# Nanobody design against a methyltransferase DNA-binding domain protein

The target was the methylated-DNA-[protein]-cysteine S-methyltransferase DNA binding domain-containing protein from Chloroflexota.

Target sequence: MTFREKILSKHDLPKIKKAPKTWGGGSMLIPHPASVMNLIDLIPKKQILDIVTFRSILALQHDVDICCPLTTGIFVKHVVQGYQEGSIRTPYWRVLKAKGALNEKFPGGIDGHKDQLICDGLSIIQKRKKHYVEKYRDFLFAVK

Starting nanobody, numbered sequentially along the chain: EVQLVESGGGLVQAGGSLRLSCVASGISFEKSLTAWYRQPPGNERDWVATILLSKTSYADSVKGRFTVSRDNAKNTLYLQMNSLEPEDTATYYCWDFKASIWGQGTLVTVSS

Here is the predicted structure of the unmutated complex.
Amino acid sequence: MTFREKILSKHDLPKIKKAPKTWGGGSMLIPHPASVMNLIDLIPKKQILDIVTFRSILALQHDVDICCPLTTGIFVKHVVQGYQEGSIRTPYWRVLKAKGALNEKFPGGIDGHKDQLICDGLSIIQKRKKHYVEKYRDFLFAVK
Amino acid sequence: EVQLVESGGGLVQAGGSLRLSCVASGISFEKSLTAWYRQPPGNERDWVATILLSKTSYADSVKGRFTVSRDNAKNTLYLQMNSLEPEDTATYYCWDFKASIWGQGTLVTVSS
């Protein structure tokens, strides 16, 4: 079974739970992995979402306070794995870490992520040991 | 059930204007992430514009010419298309993220 098939066949999600007090309490979405994949698919060339904004859009769509950072991260990883095996074409590189940072855990590491974003038409800057999309707020999908 | 119905397509001369509508039933557009896409003949579906609450985004190819808006009372999404070019010829679709559905599309043909 491919990662695409696993993502599309998940039947026990989404779920709404109480957020831990350490995350501010309130209501929390455990997203369906298909919703994670579908939101990434909406991000056009030359646009991006940092993972914090990404989760806030998911939370808004389900009328809850937050979207679970742990499961969202896992489902992004599953989309990446689907892309690596050839079952998913979703442009995972358009999802950035907080504040527009590149993700060293993506295929090819920082260099691979950088190359994909440059091919999309974005500029990358380095600050110390971290890399960022230059002026990333100007390229935020849906919330700019 | 949930349905999206696009309308307002047709034949228009280059430089002209056209307004597309997408009426939703069974869901509310008010807080939904919704979008317009287009599929040129023989090509893949391309993103055109997105609206979430009061925030809008546009593809570079339509920026400054197209405007997306929403009328919550009528549960209708609009795409105002100005300064149309032959390259804008396509079937235009509205899409709703929450329901994960497409409309059936409305054809826009721009003649030179």

Every structure and binding outcome described here was predicted by computation, not measured.

## CDR3 and CDR1 against the target's helices

Changing the nanobody's Phe97 to Trp was predicted to be severely damaging. In the parent, this CDR3 ring lay against the target's Ser35, Asn38, Leu39, Leu42, Leu58 and Gln61. With Trp, no reliable binding arrangement emerged, suggesting that this largely hydrophobic site had little room for a larger ring.

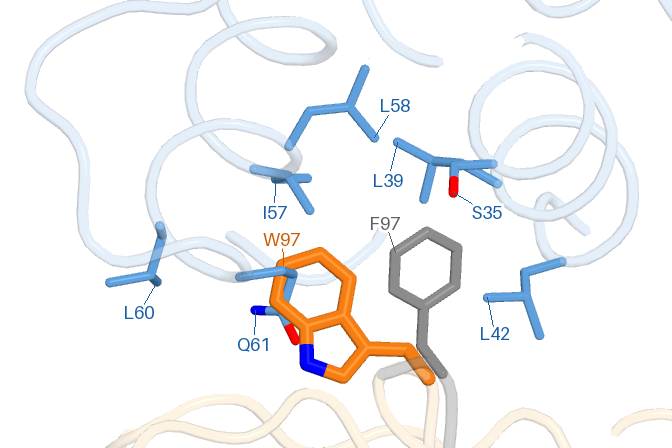
Phe97 to Trp on the parent's pose near target Leu39, Leu42, Leu58 and Gln61, with the old side chain gray, the new one orange and target residues blue. These views use one predicted model apiece and draw its polar contacts as dashes; the discussion ignores those that don't recur across predictions.

Ser32 to Met, in CDR1, came out behind in the prediction. Both residues only grazed the target's Gln61, so the longer side chain added no useful contact, and the nanobody docked differently.

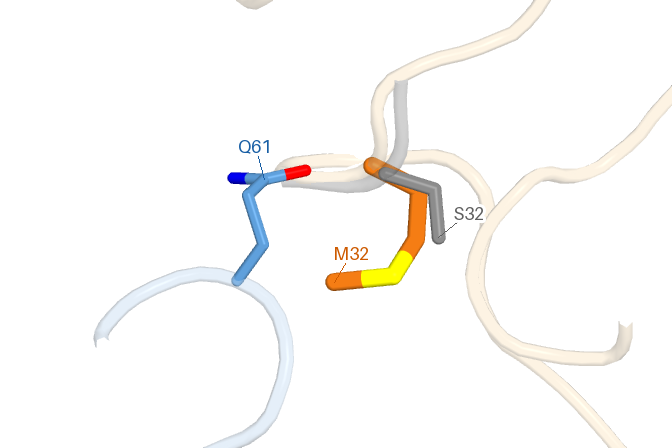
Ser32 to Met near target Gln61, with the parent laid onto the new pose.

Trp95 to Met, in CDR3, was predicted to be advantageous and was carried forward. Both side chains rested on the target's Leu42, so the contacts did not explain the gain. A slimmer, flexible hydrophobic residue may have fitted there more easily.

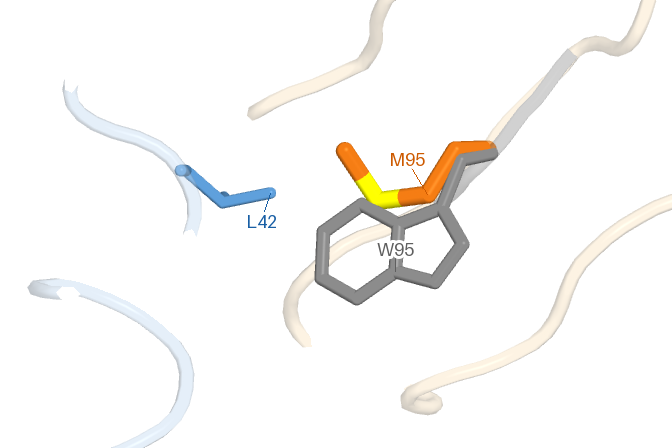
Trp95 to Met beside target Leu42.

Lys98 to Arg, also in CDR3, came out ahead in the prediction and joined Met95 in the parent. Like Lys, Arg lay against the target's Gln61 and hydrogen-bonded to its backbone. It also formed a salt bridge with target Asp63, which may have helped in this design.

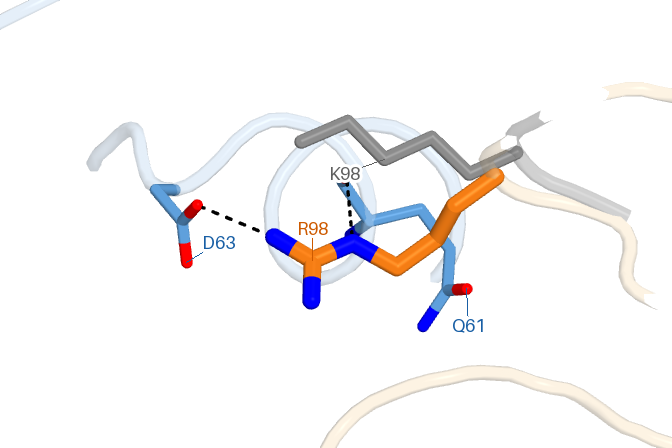
Lys98 to Arg beside target Gln61 and Asp63.

## CDR2 and the neighboring Leu33

Leu52 to Pro, in CDR2, fell far behind in the prediction. Leu had touched the target's Leu60 and Ala142, whereas the Pro design had no dependable pose. Proline has less hydrophobic reach and restricts the backbone, either of which could have disturbed the loop.

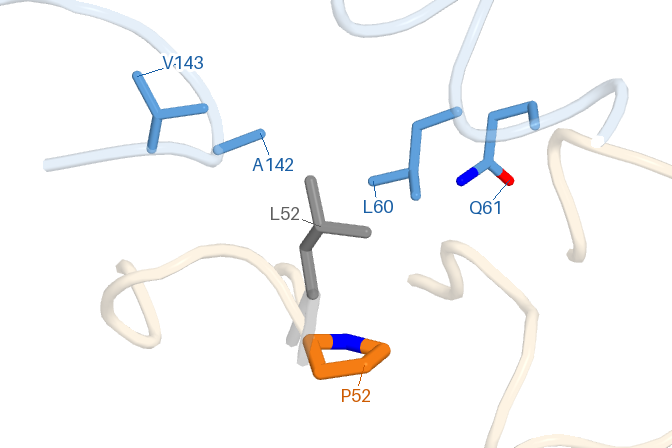
Leu52 to Pro on the parent's pose near target Leu60 and Ala142.

Leu33 to Ser, in CDR1, was predicted to be highly damaging. Leu had packed against the target's Leu42 while making a backbone hydrogen bond to Gln61, and with Ser the complex became uncertain. Ser could in principle make the same backbone bond, so the loss of hydrophobic bulk was the likelier cause.

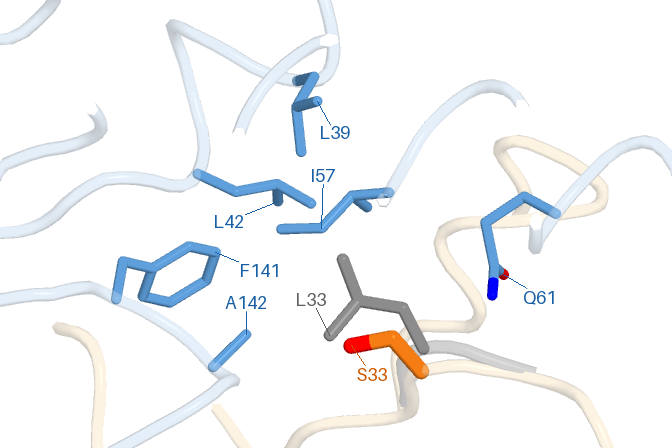
Leu33 to Ser on the parent's pose near target Leu39, Leu42 and Gln61.

Leu53 to Phe came out behind in the prediction. Leu had rested on the target's Leu60, but Phe found no consistent partner. The pose shifted, separating nanobody Thr50 from target Phe141, and nanobody Leu52 from target Leu60 and Ala142. The rigid ring apparently fitted less well than the branched chain.

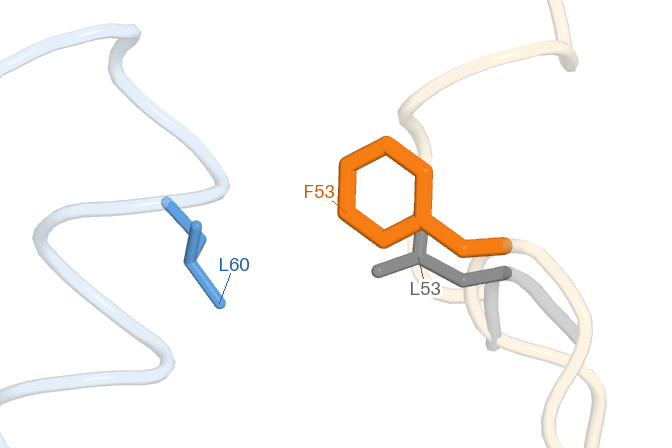
Leu53 to Phe beside target Leu60.

Ser57 to Lys was predicted to be advantageous and was retained. Ser had made no lasting contact, while Lys hydrogen-bonded to the backbone of Leu140 in the target's C-terminal loop, a plausible benefit of its long, amine-tipped side chain. In the framework, Trp47 gained contact with target Phe141 and Trp102 with target Leu42. In exchange, the nanobody's Thr50 lost Phe141 and its Leu52 lost Ala142.

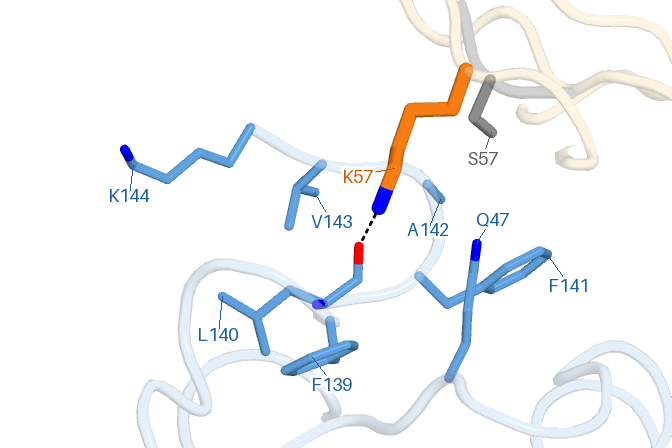
Ser57 to Lys beside target Leu140, Phe141 and neighboring residues.

## The Leu42 patch and the C-terminal loop

With the parent now carrying Lys57, Met95 and Arg98, changing Met95 to Trp was predicted to be severely damaging. Met had sat against the target's Leu42, and restoring Trp left no convincing pose. Trp had reached Leu42 in the starting design, so its bulk seemed harder to accommodate alongside the later changes.

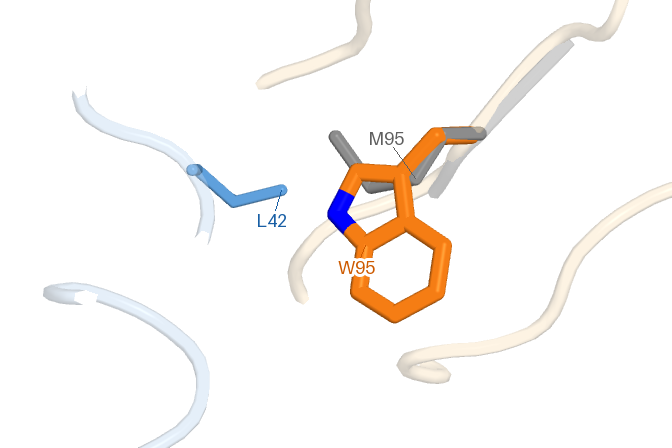
Met95 to Trp on the parent's pose beside target Leu42.

Phe97 to Tyr came out far behind in the prediction. Phe had still been nestled among the target's Leu39, Leu42, Leu58 and their polar neighbors, but Tyr could not be placed with confidence. Its hydroxyl may have been too large or too polar for the site, consistent with the close fit suggested by Trp.

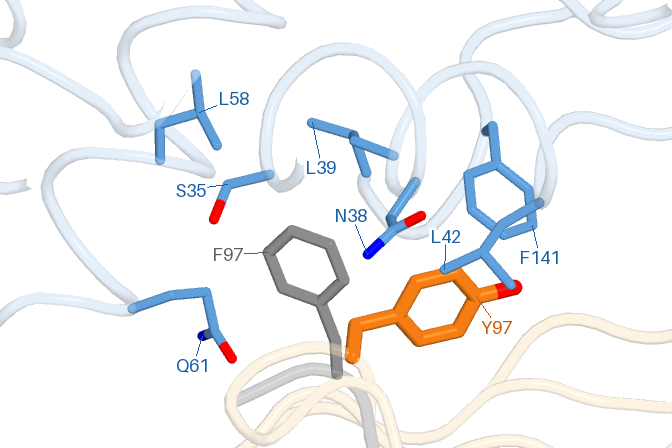
Phe97 to Tyr on the parent's pose near target Leu39, Leu42, Leu58 and Gln61.

Lys57 to Ile was predicted to be very damaging. The Ile side chain could not replace Lys's hydrogen bond to the backbone of target Leu140, and no reliable pose remained. Since Ser had supported a pose without that bond, a branched hydrophobic residue was probably unsuitable in its own right.

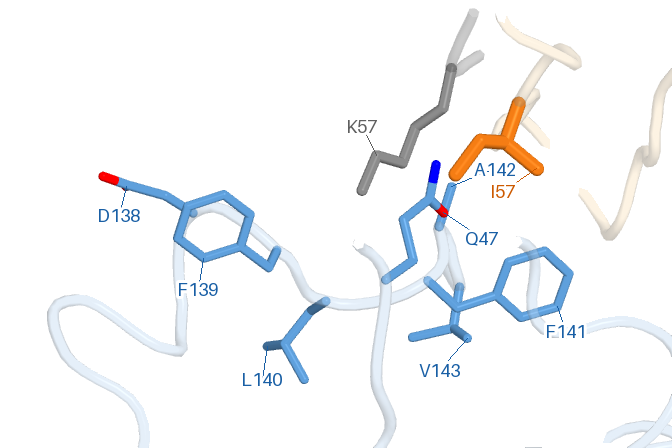
Lys57 to Ile near target Asp138, Leu140 and Phe141.

## Around Gln61

Ser32 to Leu ended up far behind in the prediction. Ser had only brushed the target's Gln61, yet replacing it left the docking unresolved. As with Met, extra bulk may have disturbed CDR1.

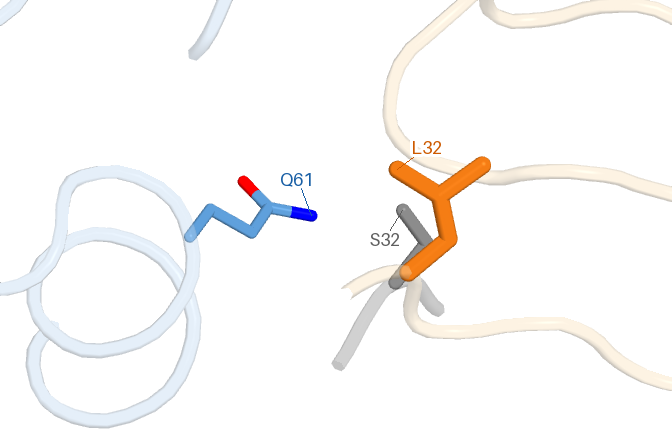
Ser32 to Leu beside target Gln61.

Ser32 to Glu was also predicted to be severely damaging, with no trustworthy pose in place of the parent's light touch on target Gln61. Hydrophobic and charged replacements had now both fared poorly, which pointed to size or loop shape as the constraint.

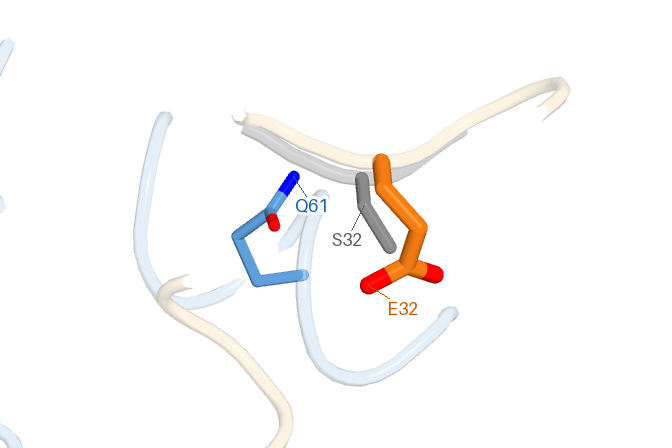
Ser32 to Glu on the parent's pose beside target Gln61.

Leu33 to Trp came out far behind in the prediction. In this parent, Leu's only steady contact was the backbone hydrogen bond to target Gln61. Trp lost that bond and, in a different pose, lay against the target's Ser35, Leu39, Leu58 and Gln61 and hydrogen-bonded to Asn38. This was the surface Phe97 had used, so the new contacts probably came at the expense of a better arrangement.

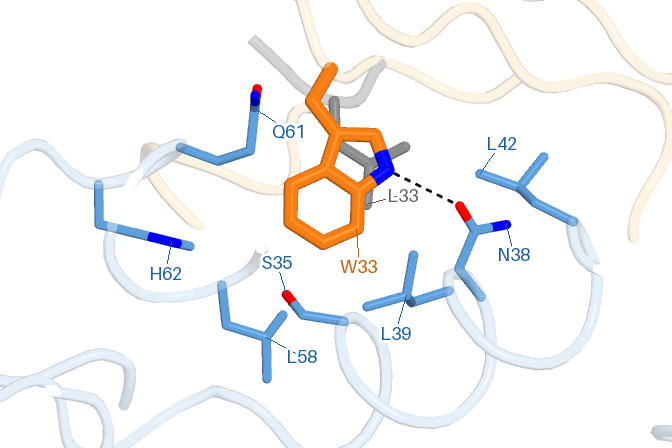
Leu33 to Trp near target Ser35, Asn38, Leu39, Leu58 and Gln61, with the parent laid onto the new pose.

Arg98 to Leu was predicted to be highly damaging. Arg had packed against target Gln61, bonded to its backbone and paired with Asp63. The Leu side chain could make neither polar interaction, and its design had no credible pose. This polar edge appeared to prefer a long, basic residue.

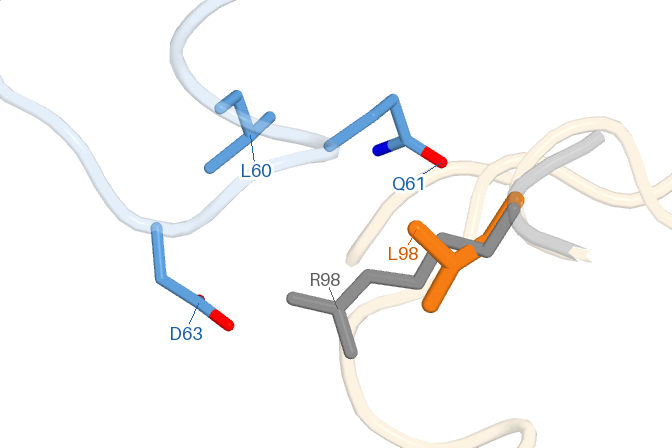
Arg98 to Leu on the parent's pose near target Gln61 and Asp63.

## The Leu60 patch and the rim of CDR3

Leu52 to Trp finished far behind in the prediction. Leu had lain against the target's Leu60, and with Trp the nanobody found no reliable placement. Taken with Pro, this suggested that the position needed leucine's size and shape as well as its hydrophobicity.

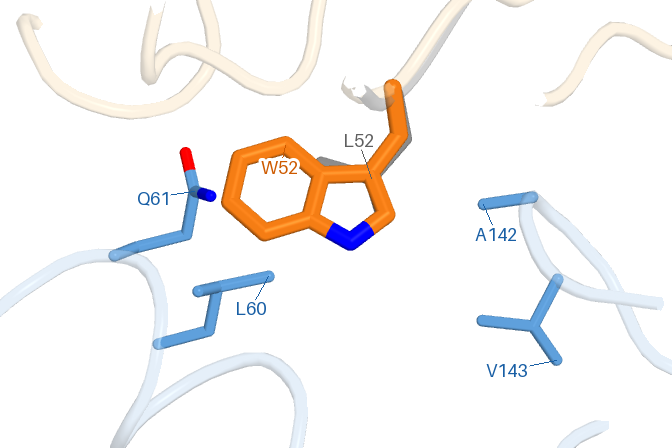
Leu52 to Trp on the parent's pose near target Leu60, Ala142 and Val143.

Arg98 to Lys, a return to the starting residue, was predicted to be strongly advantageous and gave the new parent. Lys kept the packing against target Gln61 but lacked Arg's backbone hydrogen bond and its salt bridge to Asp63. Elsewhere, nanobody Lys31 gained contact with target Leu60, Thr50 hydrogen-bonded to the backbone of target Phe141, and Leu52 reached target Lys144, while framework Tyr37 lost its packing on target Leu42.

Arg had been favored before Lys57 was introduced, so the two positions appeared to be coupled. With Lys57 present, releasing Arg's polar contacts may have let CDR2 settle better against the target's C-terminal loop.

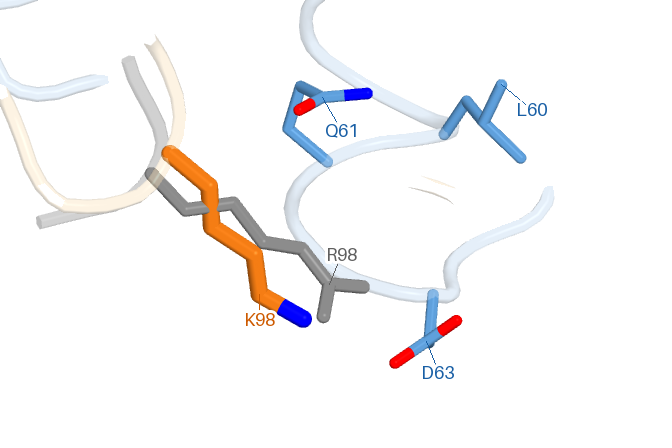
Arg98 to Lys near target Leu60, Gln61 and Asp63.

Ser100 to Pro, in CDR3, came out far behind in the prediction. Ser had only skimmed the target's Asn38, whereas Pro packed against Ala34. That contact did not explain the setback, though proline may have strained the loop carrying Phe97.

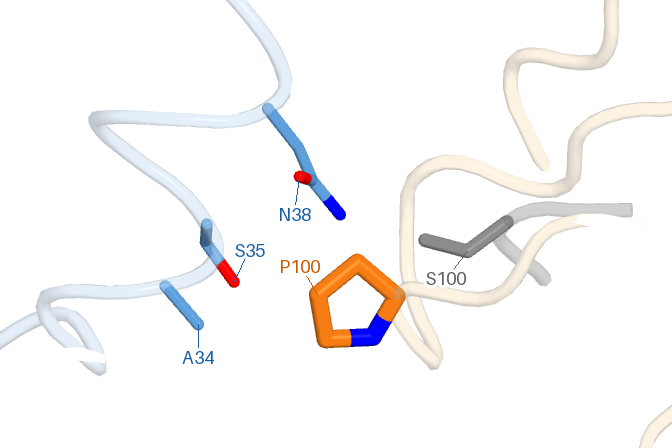
Ser100 to Pro near target Ala34, Ser35 and Asn38.

## The whole interface

The best design came from the Arg98 to Lys change and differed from the start only by Ser57 to Lys and Trp95 to Met. It came out far ahead of the starting nanobody in the prediction, with a confidently modelled interface.

Final sequence: EVQLVESGGGLVQAGGSLRLSCVASGISFEKSLTAWYRQPPGNERDWVATILLSKTKYADSVKGRFTVSRDNAKNTLYLQMNSLEPEDTATYYCMDFKASIWGQGTLVTVSS

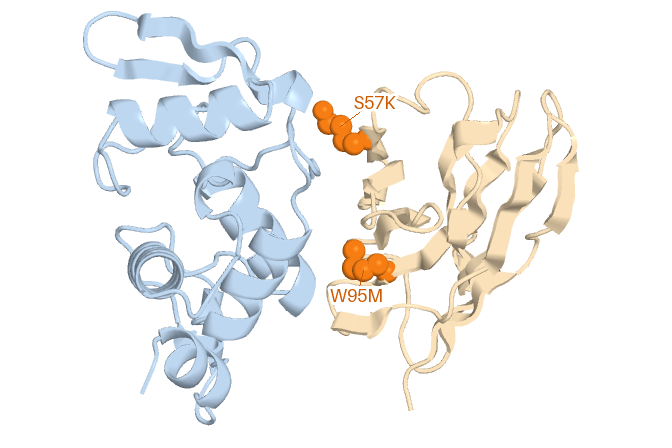
The final complex, with the target pale blue, the nanobody pale orange and the side chains that differ from the start shown as orange spheres.

The predictions favored closely fitted hydrophobic side chains against the target's helices. Nanobody Phe97 covered target Asn38, Leu39, Leu42, Leu58 and Gln61, with Met95 and Trp102 also on Leu42. Nanobody Leu52 and Leu53 covered target Leu60, while Lys31 and Leu33 made backbone hydrogen bonds to target Gln61.

Along the target's loops, the favored design mixed packing with polar bonds. Nanobody Lys57 lay along target Leu140 and Phe141 and, in the final model, bonded to the backbone of Arg137. The nanobody's Tyr37, Thr50 and Lys55 bonded to the target backbone at Leu42, Phe141 and Lys144, respectively. Framework Trp47 rested on target Pro44, Gln47 and Phe141, and framework Asp60 paired with target Lys46. Position 98 was best left basic, with Lys preferred to Arg once Lys57 was present.

The predictions disfavored larger aromatic residues at nanobody positions 33, 52, 53, 95 and 97, Ser at 33, and Pro at 52 or 100. They also favored keeping position 32 small and avoiding branched hydrophobic residues at 57 and 98.